User: A glutamine on one of the target's helices sits where the starting antibody's heavy and light chains meet. The target is an AIG2-like gamma-glutamyl cyclotransferase from Alphaproteobacteria: MTSGSAGDKPERVWGFYYGGLINPKVMQQLGMAPAAQDVAMLPGYELQISPLMNLVRNDRQAAYGLLLLLTHDEIAHVYGQLKAKYYPYPVLARDREGRERAALCYLLPKLEPGQAEAQYVTNLLEPATALGFPGWYLDRIRSFLPR

The starting antibody Fv is: VH: QVQLVQSGAEVKKPGASVKVSCKASGYTFTSYEMSWVRQAPGQGLEWMGVIFDPDLTLYAQKLQGRVTMTTDTSTSTAYMELRSLRSDDTAVYYCARAKNGVADVWGQGTTVTVSS VL: DIQMTQSPSSLSASVGDRVTITCRASEDISDDLSWYQQKPGKAPKLLIYAADNLQTGVPSRFSGSGSGTDFTLTISSLQPEDFATYYCQQNYVGNTFGQGTKLEIK

Backbone model:
């Protein structure tokens, strides 16, 4: 028996978002309205863009992103628009105050090797800069630009 | 000088596909979104979709499954491919540079005619 | 989907007239509304963005107003080159154009 109807308080889920979905203007265009958000860090993961954005396990690294509190319908809409199929994994993200929060993080279990497109990387740099991600992380994002 | 220059007119049979190109110049290609808009003869403007990044493109619901929009940043060129063409896909197809959904520069348009 | 309804669908006016075209959104879109002009055989041209901001290079006789659901484009003194079809577009969630308003000059 499901609790609550569509007119009640819809259940929301914390997610950790690290790719192009961190752009608030893209989120608005998709009709998304997070109930809460915060800049966060995910220890033990490393950003990869080869050719699509993903995180891979690396105990010596960290990734930056946004914690967003979204409904299941909002999450399904976003991931239904992507060409690649991402899968949810439980993670512990760390907010700006150092507090840990359980969240879902969407990852690619298989990644075909390839060079990231420059537009894809550049489009991540703008919102990452606006969110105040640290300079070393911005340099890491830039390192994926084709040369 | 900001310009969007589109590929030339196409005549296609029903069931075929068409791929329209849009070459951008005069600005940083990756700083703007690219939208596609079409206009059937005697009709209004119909938004087709917008490319946010290589994995995320928002398509108009009625075109979902038949359209693919891509970019090649090395040539500053956007592409729109429409498959399984029908006679009611006859239209002028425009690319438009956008920022936050506002389309400030438009290509010249590409006429696609679908007839048996 | 957010639907955009323009009024009137067409109108005729003389040079020098004041012309008003309206656009109604099916739900609140804040000020995320743009106006475009299209002349026959040409691509659309942006006139107004964010409801009331005049695009660079557009004559000052064009103005926009409104917020929420009701928006207006005004041409204060119609010129011969203003013969065109006008479209509103919402960019709040997705993108939707109005059906257009054809302005004919007597």
């Amino acid at each position: 028996m499901t609790s609550g109807s569509a007119g009640d308080k819809p259940e929301r889920v914390w997610g950790f978002y690290y790719g192009g979905l961190i752009n608030p203007k893209v989120m608005q265009q998709l009709g998304m309205a997070p109930a809460a958000q915060d800049v966060a860090m995910l220890p033990g993961y490393e950003l990869q863009i080869s050719p699509l954005m993903n995180l891979v396990r690396n105990d010596r690294q960290a990734a930056y992103g946004l914690l967003l509190l979204l409904t299941h319908d909002e999450i399904a809409h976003v991931y239904g628009q992507l060409k690649a199929k991402y899968y949810p994994y439980p993670v512990l993200a760390r907010d700006r105050e150092g507090r840990e929060r359980a969240a879902l993080c969407y990852l690619l279990p298989k990644l075909e090797p390839g060079q990231a497109e420059a537009q894809y990387v550049t489009n991540l740099l703008e919102p990452a800069t606006a969110l105040g991600f640290p300079g070393w992380y911005l340099d890491r994002i830039r390192s994926f630009l084709p040369r | 000088q900001v310009q969007l220059v589109q590929s030339g007119a196409e005549v296609k049979k029903p069931g075929a596909s068409v791929k329209v190109s849009c070459k951008a110049s005069g600005y940083t290609f990756t700083s703007y979104e690219m939208s596609w808009v079409r206009q059937a003869p005697g009709q209004g403007l119909e938004w087709m979709g917008v490319i946010f990044d290589p994995d995320l493109t928002l398509y108009a619901q009625k075109l979902q499954g038949r359209v693919t929009m891509t970019t090649d940043t090395s040539t500053s060129t956007a592409y729109m491919e429409l498959r399984s063409l029908r006679s009611d896909d006859t239209a002028v197809y425009y690319c438009a540079r956008a920022k936050n959904g506002v389309a400030d520069v438009w290509g010249q348009g590409t006429t696609v005619t679908v007839s048996s | 989907d957010i639907q955009m309804t323009q009024s009137p669908s067409s109108l005729s006016a003389s040079v020098g007239d004041r012309v008003t075209i309206t656009c109604r959104a099916s739900e609140d879109i804040s000020d995320d509304l743009s106006w475009y002009q299209q002349k026959p055989g040409k691509a659309p041209k942006l006139l107004i963005y964010a409801a009331d901001n005049l695009q660079t290079g557009v004559p000052s006789r064009f103005s926009g107003s409104g917020s929420g659901t009701d928006f207006t484009l005004t041409i204060s003194s119609l010129q011969p080159e203003d013969f065109a079809t006008y479209y509103c577009q919402q960019n709040y969630v997705g993108n939707t154009f109005g059906q257009g308003t054809k302005l004919e000059i007597k």

How should I read substitutions around that glutamine, Gln29, and beyond?

Model: Every structure and binding effect here is computed, not measured. Numbering is sequential along each chain. Antibody residues are marked heavy or light; the others are the target's. Each design is compared with the parent, the best design so far.

User: Heavy Asp55 touches Leu52 and Leu82 and hydrogen-bonds to the backbone of Lys83 and Ala84; heavy Tyr59 has no steady contact. Does heavy Asp55Pro with heavy Tyr59Lys reduce binding?

Model: Yes, predicted binding falls sharply, and no reliable pose emerges. Proline lacks a backbone NH and a polar side chain, so it probably cannot maintain those bonds, though Tyr59Lys may contribute.

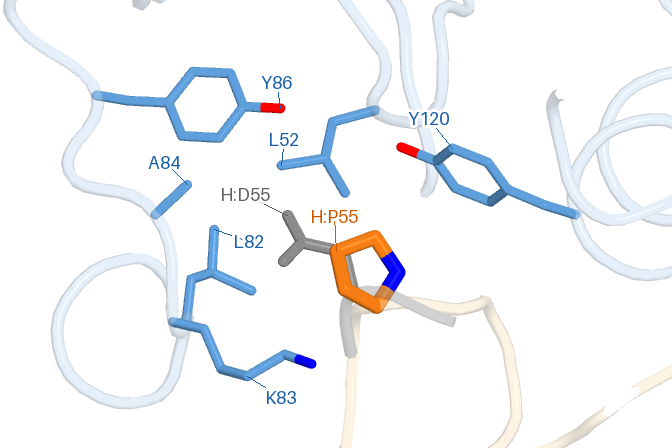
Heavy Asp55Pro near Leu82, Lys83 and Ala84, with the old side chain gray, the new orange and target residues blue. In every panel, a dashed line is a polar contact in that particular model; the text goes by what most predictions agree on, which may be fewer bonds.

User: Heavy Leu56 rests against Gln81 and Leu82. How does heavy Leu56Arg, again with heavy Asp55Pro, fare?

Model: Far worse in prediction, with no dependable pose. The recurring proline is the suspect, but charged arginine may also suit leucine's place poorly.

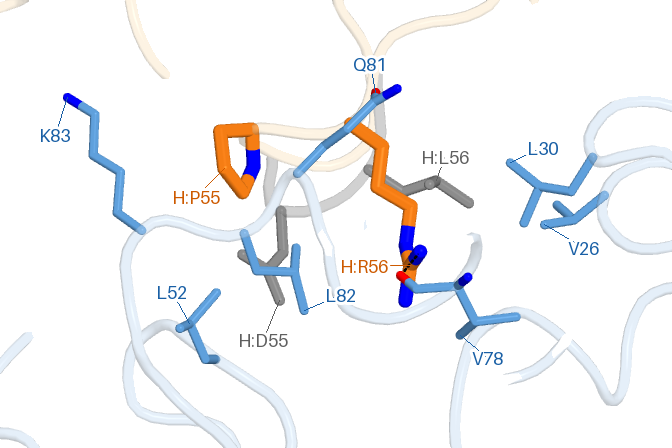
Heavy Asp55Pro and Leu56Arg near Gln81, Leu82 and Lys83.

User: Light Asp32 hydrogen-bonds to Gln28, while light Tyr92 grazes Gln28 and Gln29. Would light Asp32Tyr with light Tyr92Ser make binding worse or better?

Model: Worse, by prediction. Light Tyr32 leans on Gln28 and hydrogen-bonds to it, and the backbones of light Ser92 and Asn91 bond to it too. These contacts do not explain the decline.

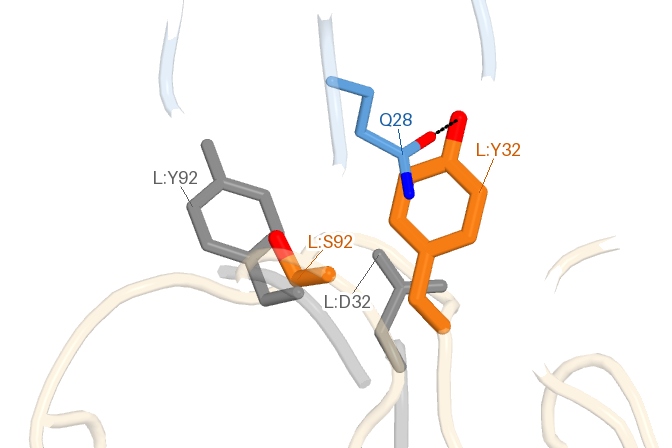
Light Asp32Tyr and Tyr92Ser beside Gln28.

User: From those same starting contacts, could heavy Asp55Asn with light Tyr92His give a tighter hold?

Model: Yes, a tighter predicted hold, and this becomes the parent. Heavy Asn55 keeps aspartate's contacts, while light His92 lies against Gln28 and hydrogen-bonds to it. Either that bond or shedding a charge beside the target's leucines could help.

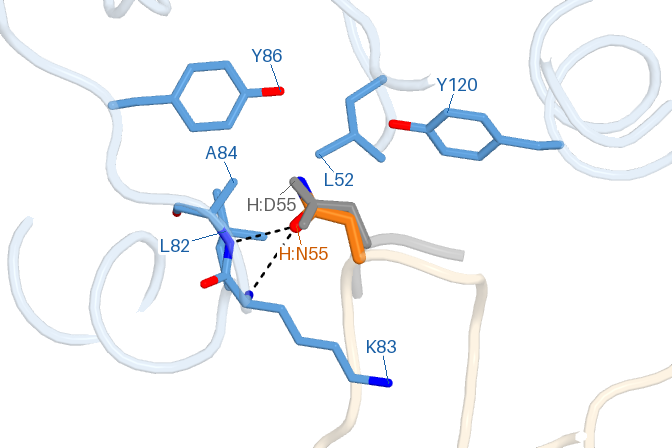
Heavy Asp55Asn near Leu52, Leu82, Lys83 and Ala84.

User: Heavy Ser31 skims Gln119, and light His92 now engages Gln28. Describe how heavy Ser31Gln with light His92Thr binds.

Model: More weakly than the parent, in the model. Heavy Gln31 still only skims Gln119, and light Thr92 scarcely reaches Gln28. Losing histidine's bond and ring contact is a plausible cause.

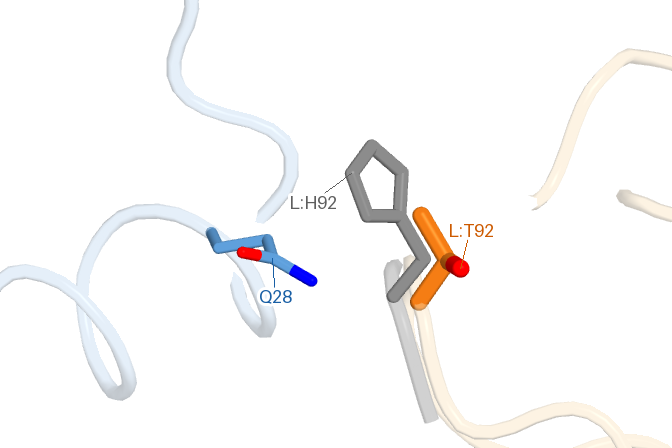
Light His92Thr beside Gln28.

User: Heavy Asp53 lies against Tyr120; light Asp32 has no steady contact in this parent. Does heavy Asp53Thr with light Asp32Ser reduce binding?

Model: Yes, the predicted loss is large. Heavy Thr53 still meets Tyr120 and light Ser32 brushes Gln28, while heavy Leu56 loses a contact the parent makes with Leu30. So little change leaves the size of the drop unexplained.

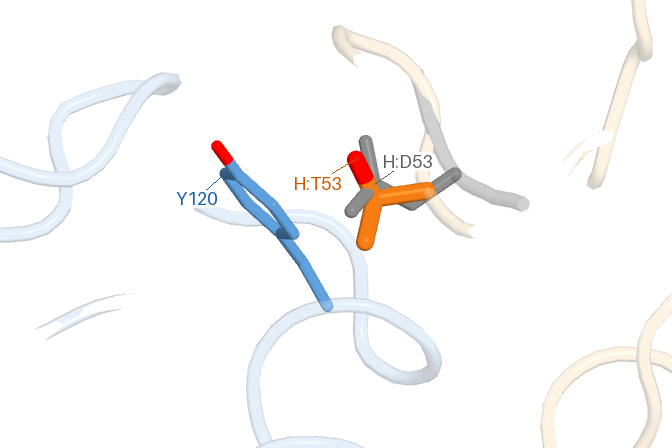
Heavy Asp53Thr beside Tyr120.

User: Heavy Thr30 sits against Gln119, and heavy Phe52 against Gln29. How does heavy Thr30Ser with heavy Phe52Thr fare?

Model: It is predicted to fare worse. Heavy Ser30 hardly reaches Gln119, and heavy Thr52 has no lasting contact. Both side chains shrink, probably leaving gaps at the interface.

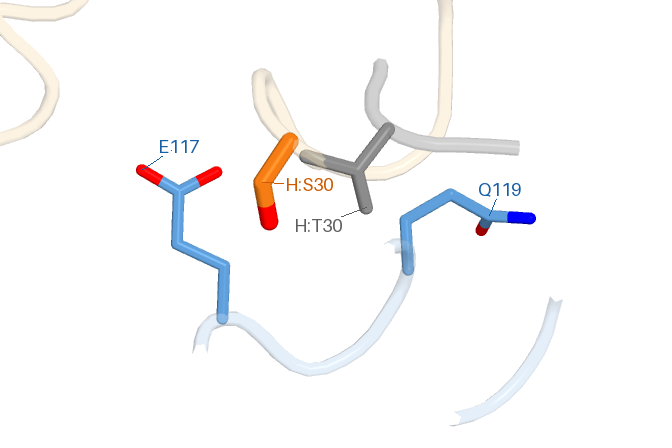
Heavy Thr30Ser near Glu117 and Gln119.

User: Heavy Pro54 contacts Glu117 and Tyr120; heavy Leu56 contacts Leu30, Gln81 and Leu82. Would heavy Pro54Tyr with heavy Leu56Tyr be worse or better?

Model: Far worse, as modelled, and the antibody's placement becomes uncertain. The aromatic rings may crowd this closely fitted loop, or losing proline may loosen its shape.

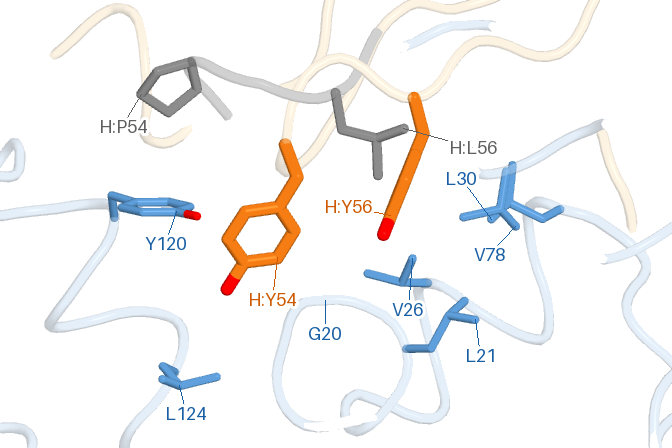
Heavy Pro54Tyr and Leu56Tyr near Val26, Leu30 and Tyr120.

User: Heavy Ser31 only skims Gln119, and heavy Gly101 only skims Gln29. Could heavy Ser31Asn with heavy Gly101Ser tighten the hold?

Model: No, the predicted hold stays similar, so the parent stays. Heavy Asn31 remains marginal. Heavy Ser101 gains a hydrogen bond to Gln29, but light His92 loses its bond to Gln28, so gains and losses may cancel.

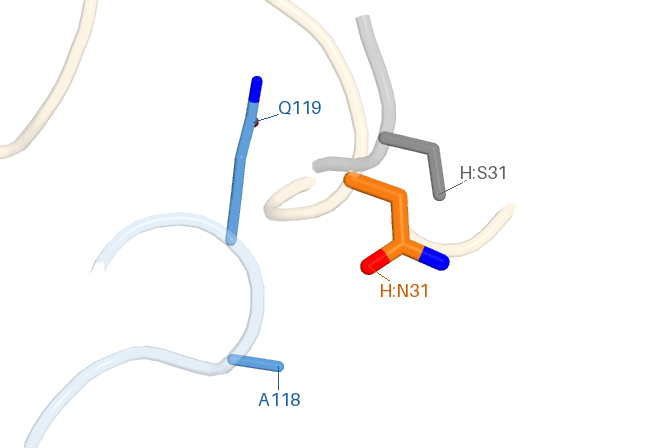
Heavy Ser31Asn near Ala118 and Gln119.

User: Heavy Phe29 has no steady contact, and heavy Phe52 rests on Gln29. Describe how heavy Phe29Tyr with heavy Phe52Trp binds.

Model: More tightly, by prediction, making it the new parent. Heavy Trp52 covers Val26, Gln29 and Leu30, and its backbone hydrogen-bonds to Gln119 and Asn123. Heavy Tyr29 just grazes Gln119. The larger indole probably fills this partly hydrophobic patch better, though neither substitution appears alone.

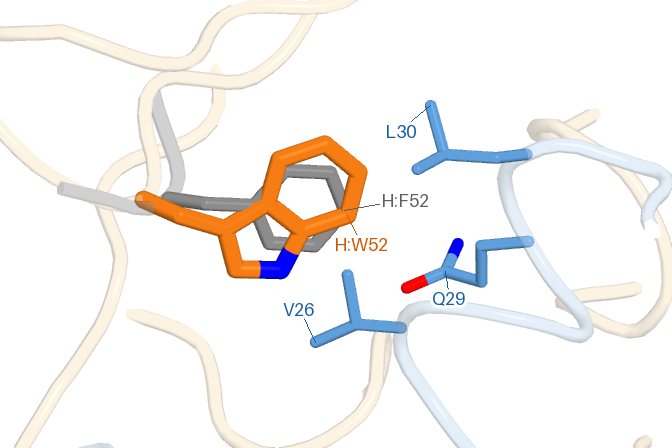
Heavy Phe52Trp against Val26, Gln29 and Leu30.

User: Heavy Ser31 now brushes Thr122, and heavy Asn100 lies against Lys25. Does heavy Ser31Trp with heavy Asn100Gly reduce binding?

Model: Yes, predicted binding drops. Heavy Trp31 adds bulk yet still only brushes Thr122, while heavy Gly100 makes faint contact with Lys25 and Gln29. Removing the side chain beside Lys25 is a likely cost.

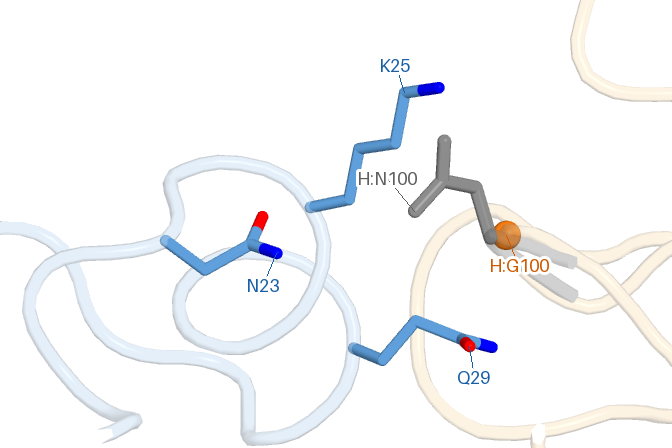
Heavy Asn100Gly near Asn23, Lys25 and Gln29.

User: Heavy Tyr32 hydrogen-bonds to Gln119 through its backbone, and heavy Asn100 still meets Lys25. How does heavy Tyr32His with heavy Asn100Asp fare?

Model: Better in prediction, and it becomes the parent. Heavy His32 loses that bond, but heavy Thr30 gains hydrogen bonds to Gln119 and Thr122. Heavy Asp100 stays against Lys25, where its negative charge may help, although no salt bridge forms between them.

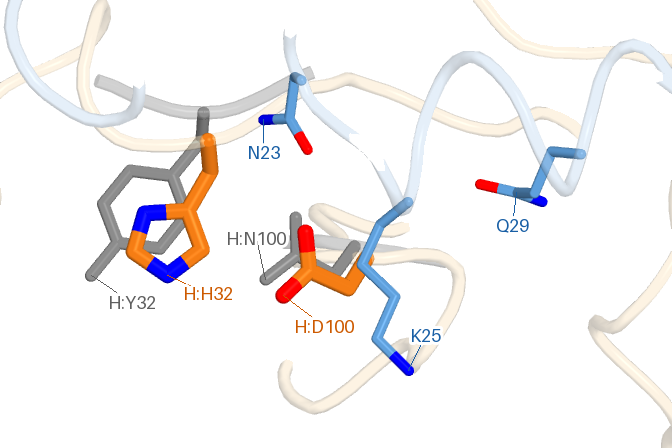
Heavy Asn100Asp and Tyr32His, with Asn23, Lys25 and Gln29.

User: Light Gly94 bonds backbone to backbone with Gln29, which light Asn95 only grazes. Would light Gly94Leu with light Asn95Asp be worse or better?

Model: Far worse, the model suggests. Light Leu94 still bonds to Gln29, but the backbone pairing is gone, and light Asp95 stays peripheral. Across the interface, heavy Thr30 loses Ala118 and Gln119. Replacing glycine may distort the loop and shift the whole antibody.

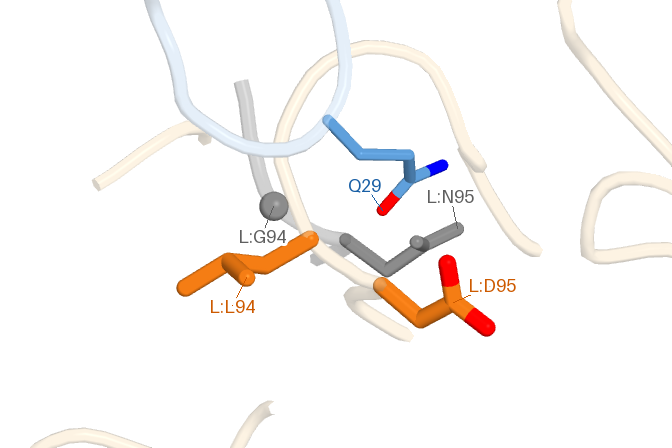
Light Gly94Leu and Asn95Asp beside Gln29.

User: Heavy Tyr29 grazes Gln119, and heavy Asp53 contacts Gln119 and Tyr120. Could heavy Tyr29Thr with heavy Asp53Pro tighten the hold?

Model: No, the predicted hold is far looser, with no trustworthy pose. Proline may strain its loop, or threonine may remove aromatic support from the neighboring one. Both designs replacing heavy Asp53 fall steeply, suggesting that aspartate helps shape the loop.

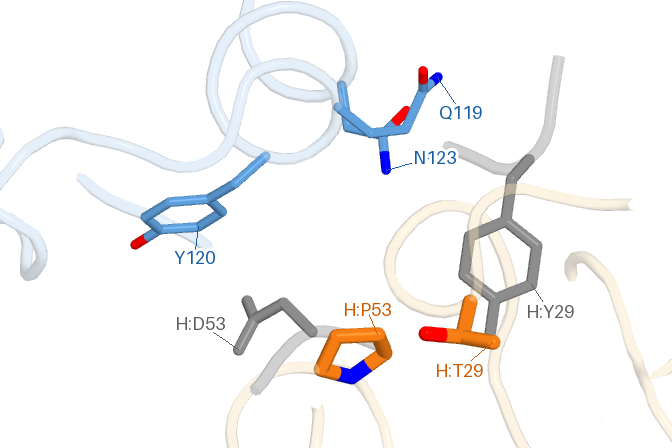
Heavy Asp53Pro and Tyr29Thr near Gln119, Tyr120 and Asn123.

User: Which design is best overall?

Model: The one carrying heavy Phe29Tyr, Tyr32His, Phe52Trp, Asp55Asn and Asn100Asp, plus light Tyr92His. It is predicted to bind far better than the start, with a confidently modelled interface: VH: QVQLVQSGAEVKKPGASVKVSCKASGYTYTSHEMSWVRQAPGQGLEWMGVIWDPNLTLYAQKLQGRVTMTTDTSTSTAYMELRSLRSDDTAVYYCARAKDGVADVWGQGTTVTVSS VL: DIQMTQSPSSLSASVGDRVTITCRASEDISDDLSWYQQKPGKAPKLLIYAADNLQTGVPSRFSGSGSGTDFTLTISSLQPEDFATYYCQQNHVGNTFGQGTKLEIK

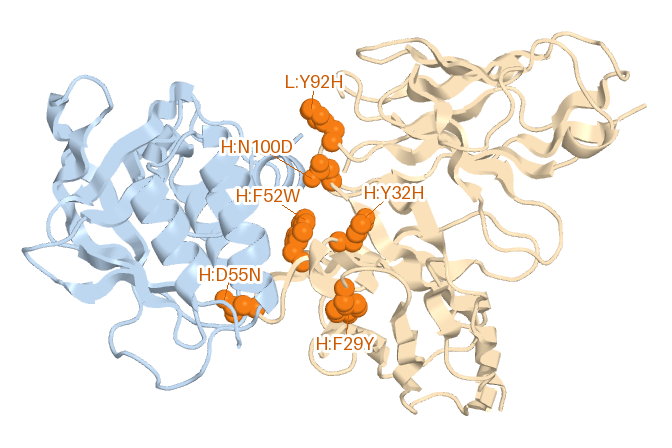
The final complex, with the target pale blue, the antibody pale orange and side chains that differ from the start as orange spheres.

User: What does this target want from a binder?

Model: The predictions favor a large aromatic at heavy 52, covering Val26, Gln29 and Leu30. Next come heavy Asp53 and Pro54 against Gln119 and Tyr120, a small polar asparagine at heavy 55 bonding to the backbone of Lys83 and Ala84, and leucines at heavy 56 and 58 against Leu82 and Leu30, respectively.

Around that core, they favor heavy Thr30 against Gln119 and Thr122, light His92 at Gln28, and light Gly94 paired with Gln29's backbone. Charges are complementary: heavy Asp100 lies beside Lys25, light Asp32 forms a salt bridge with that lysine, and heavy Lys99 forms one with Glu126.

They disfavor proline at heavy 53 or 55, tyrosines at heavy 54 and 56, bulk at light 94, and shrinking heavy 30, 52 or 100. Enlarging heavy 31 shows no benefit. Because substitutions come in pairs, each single-position preference remains an inference.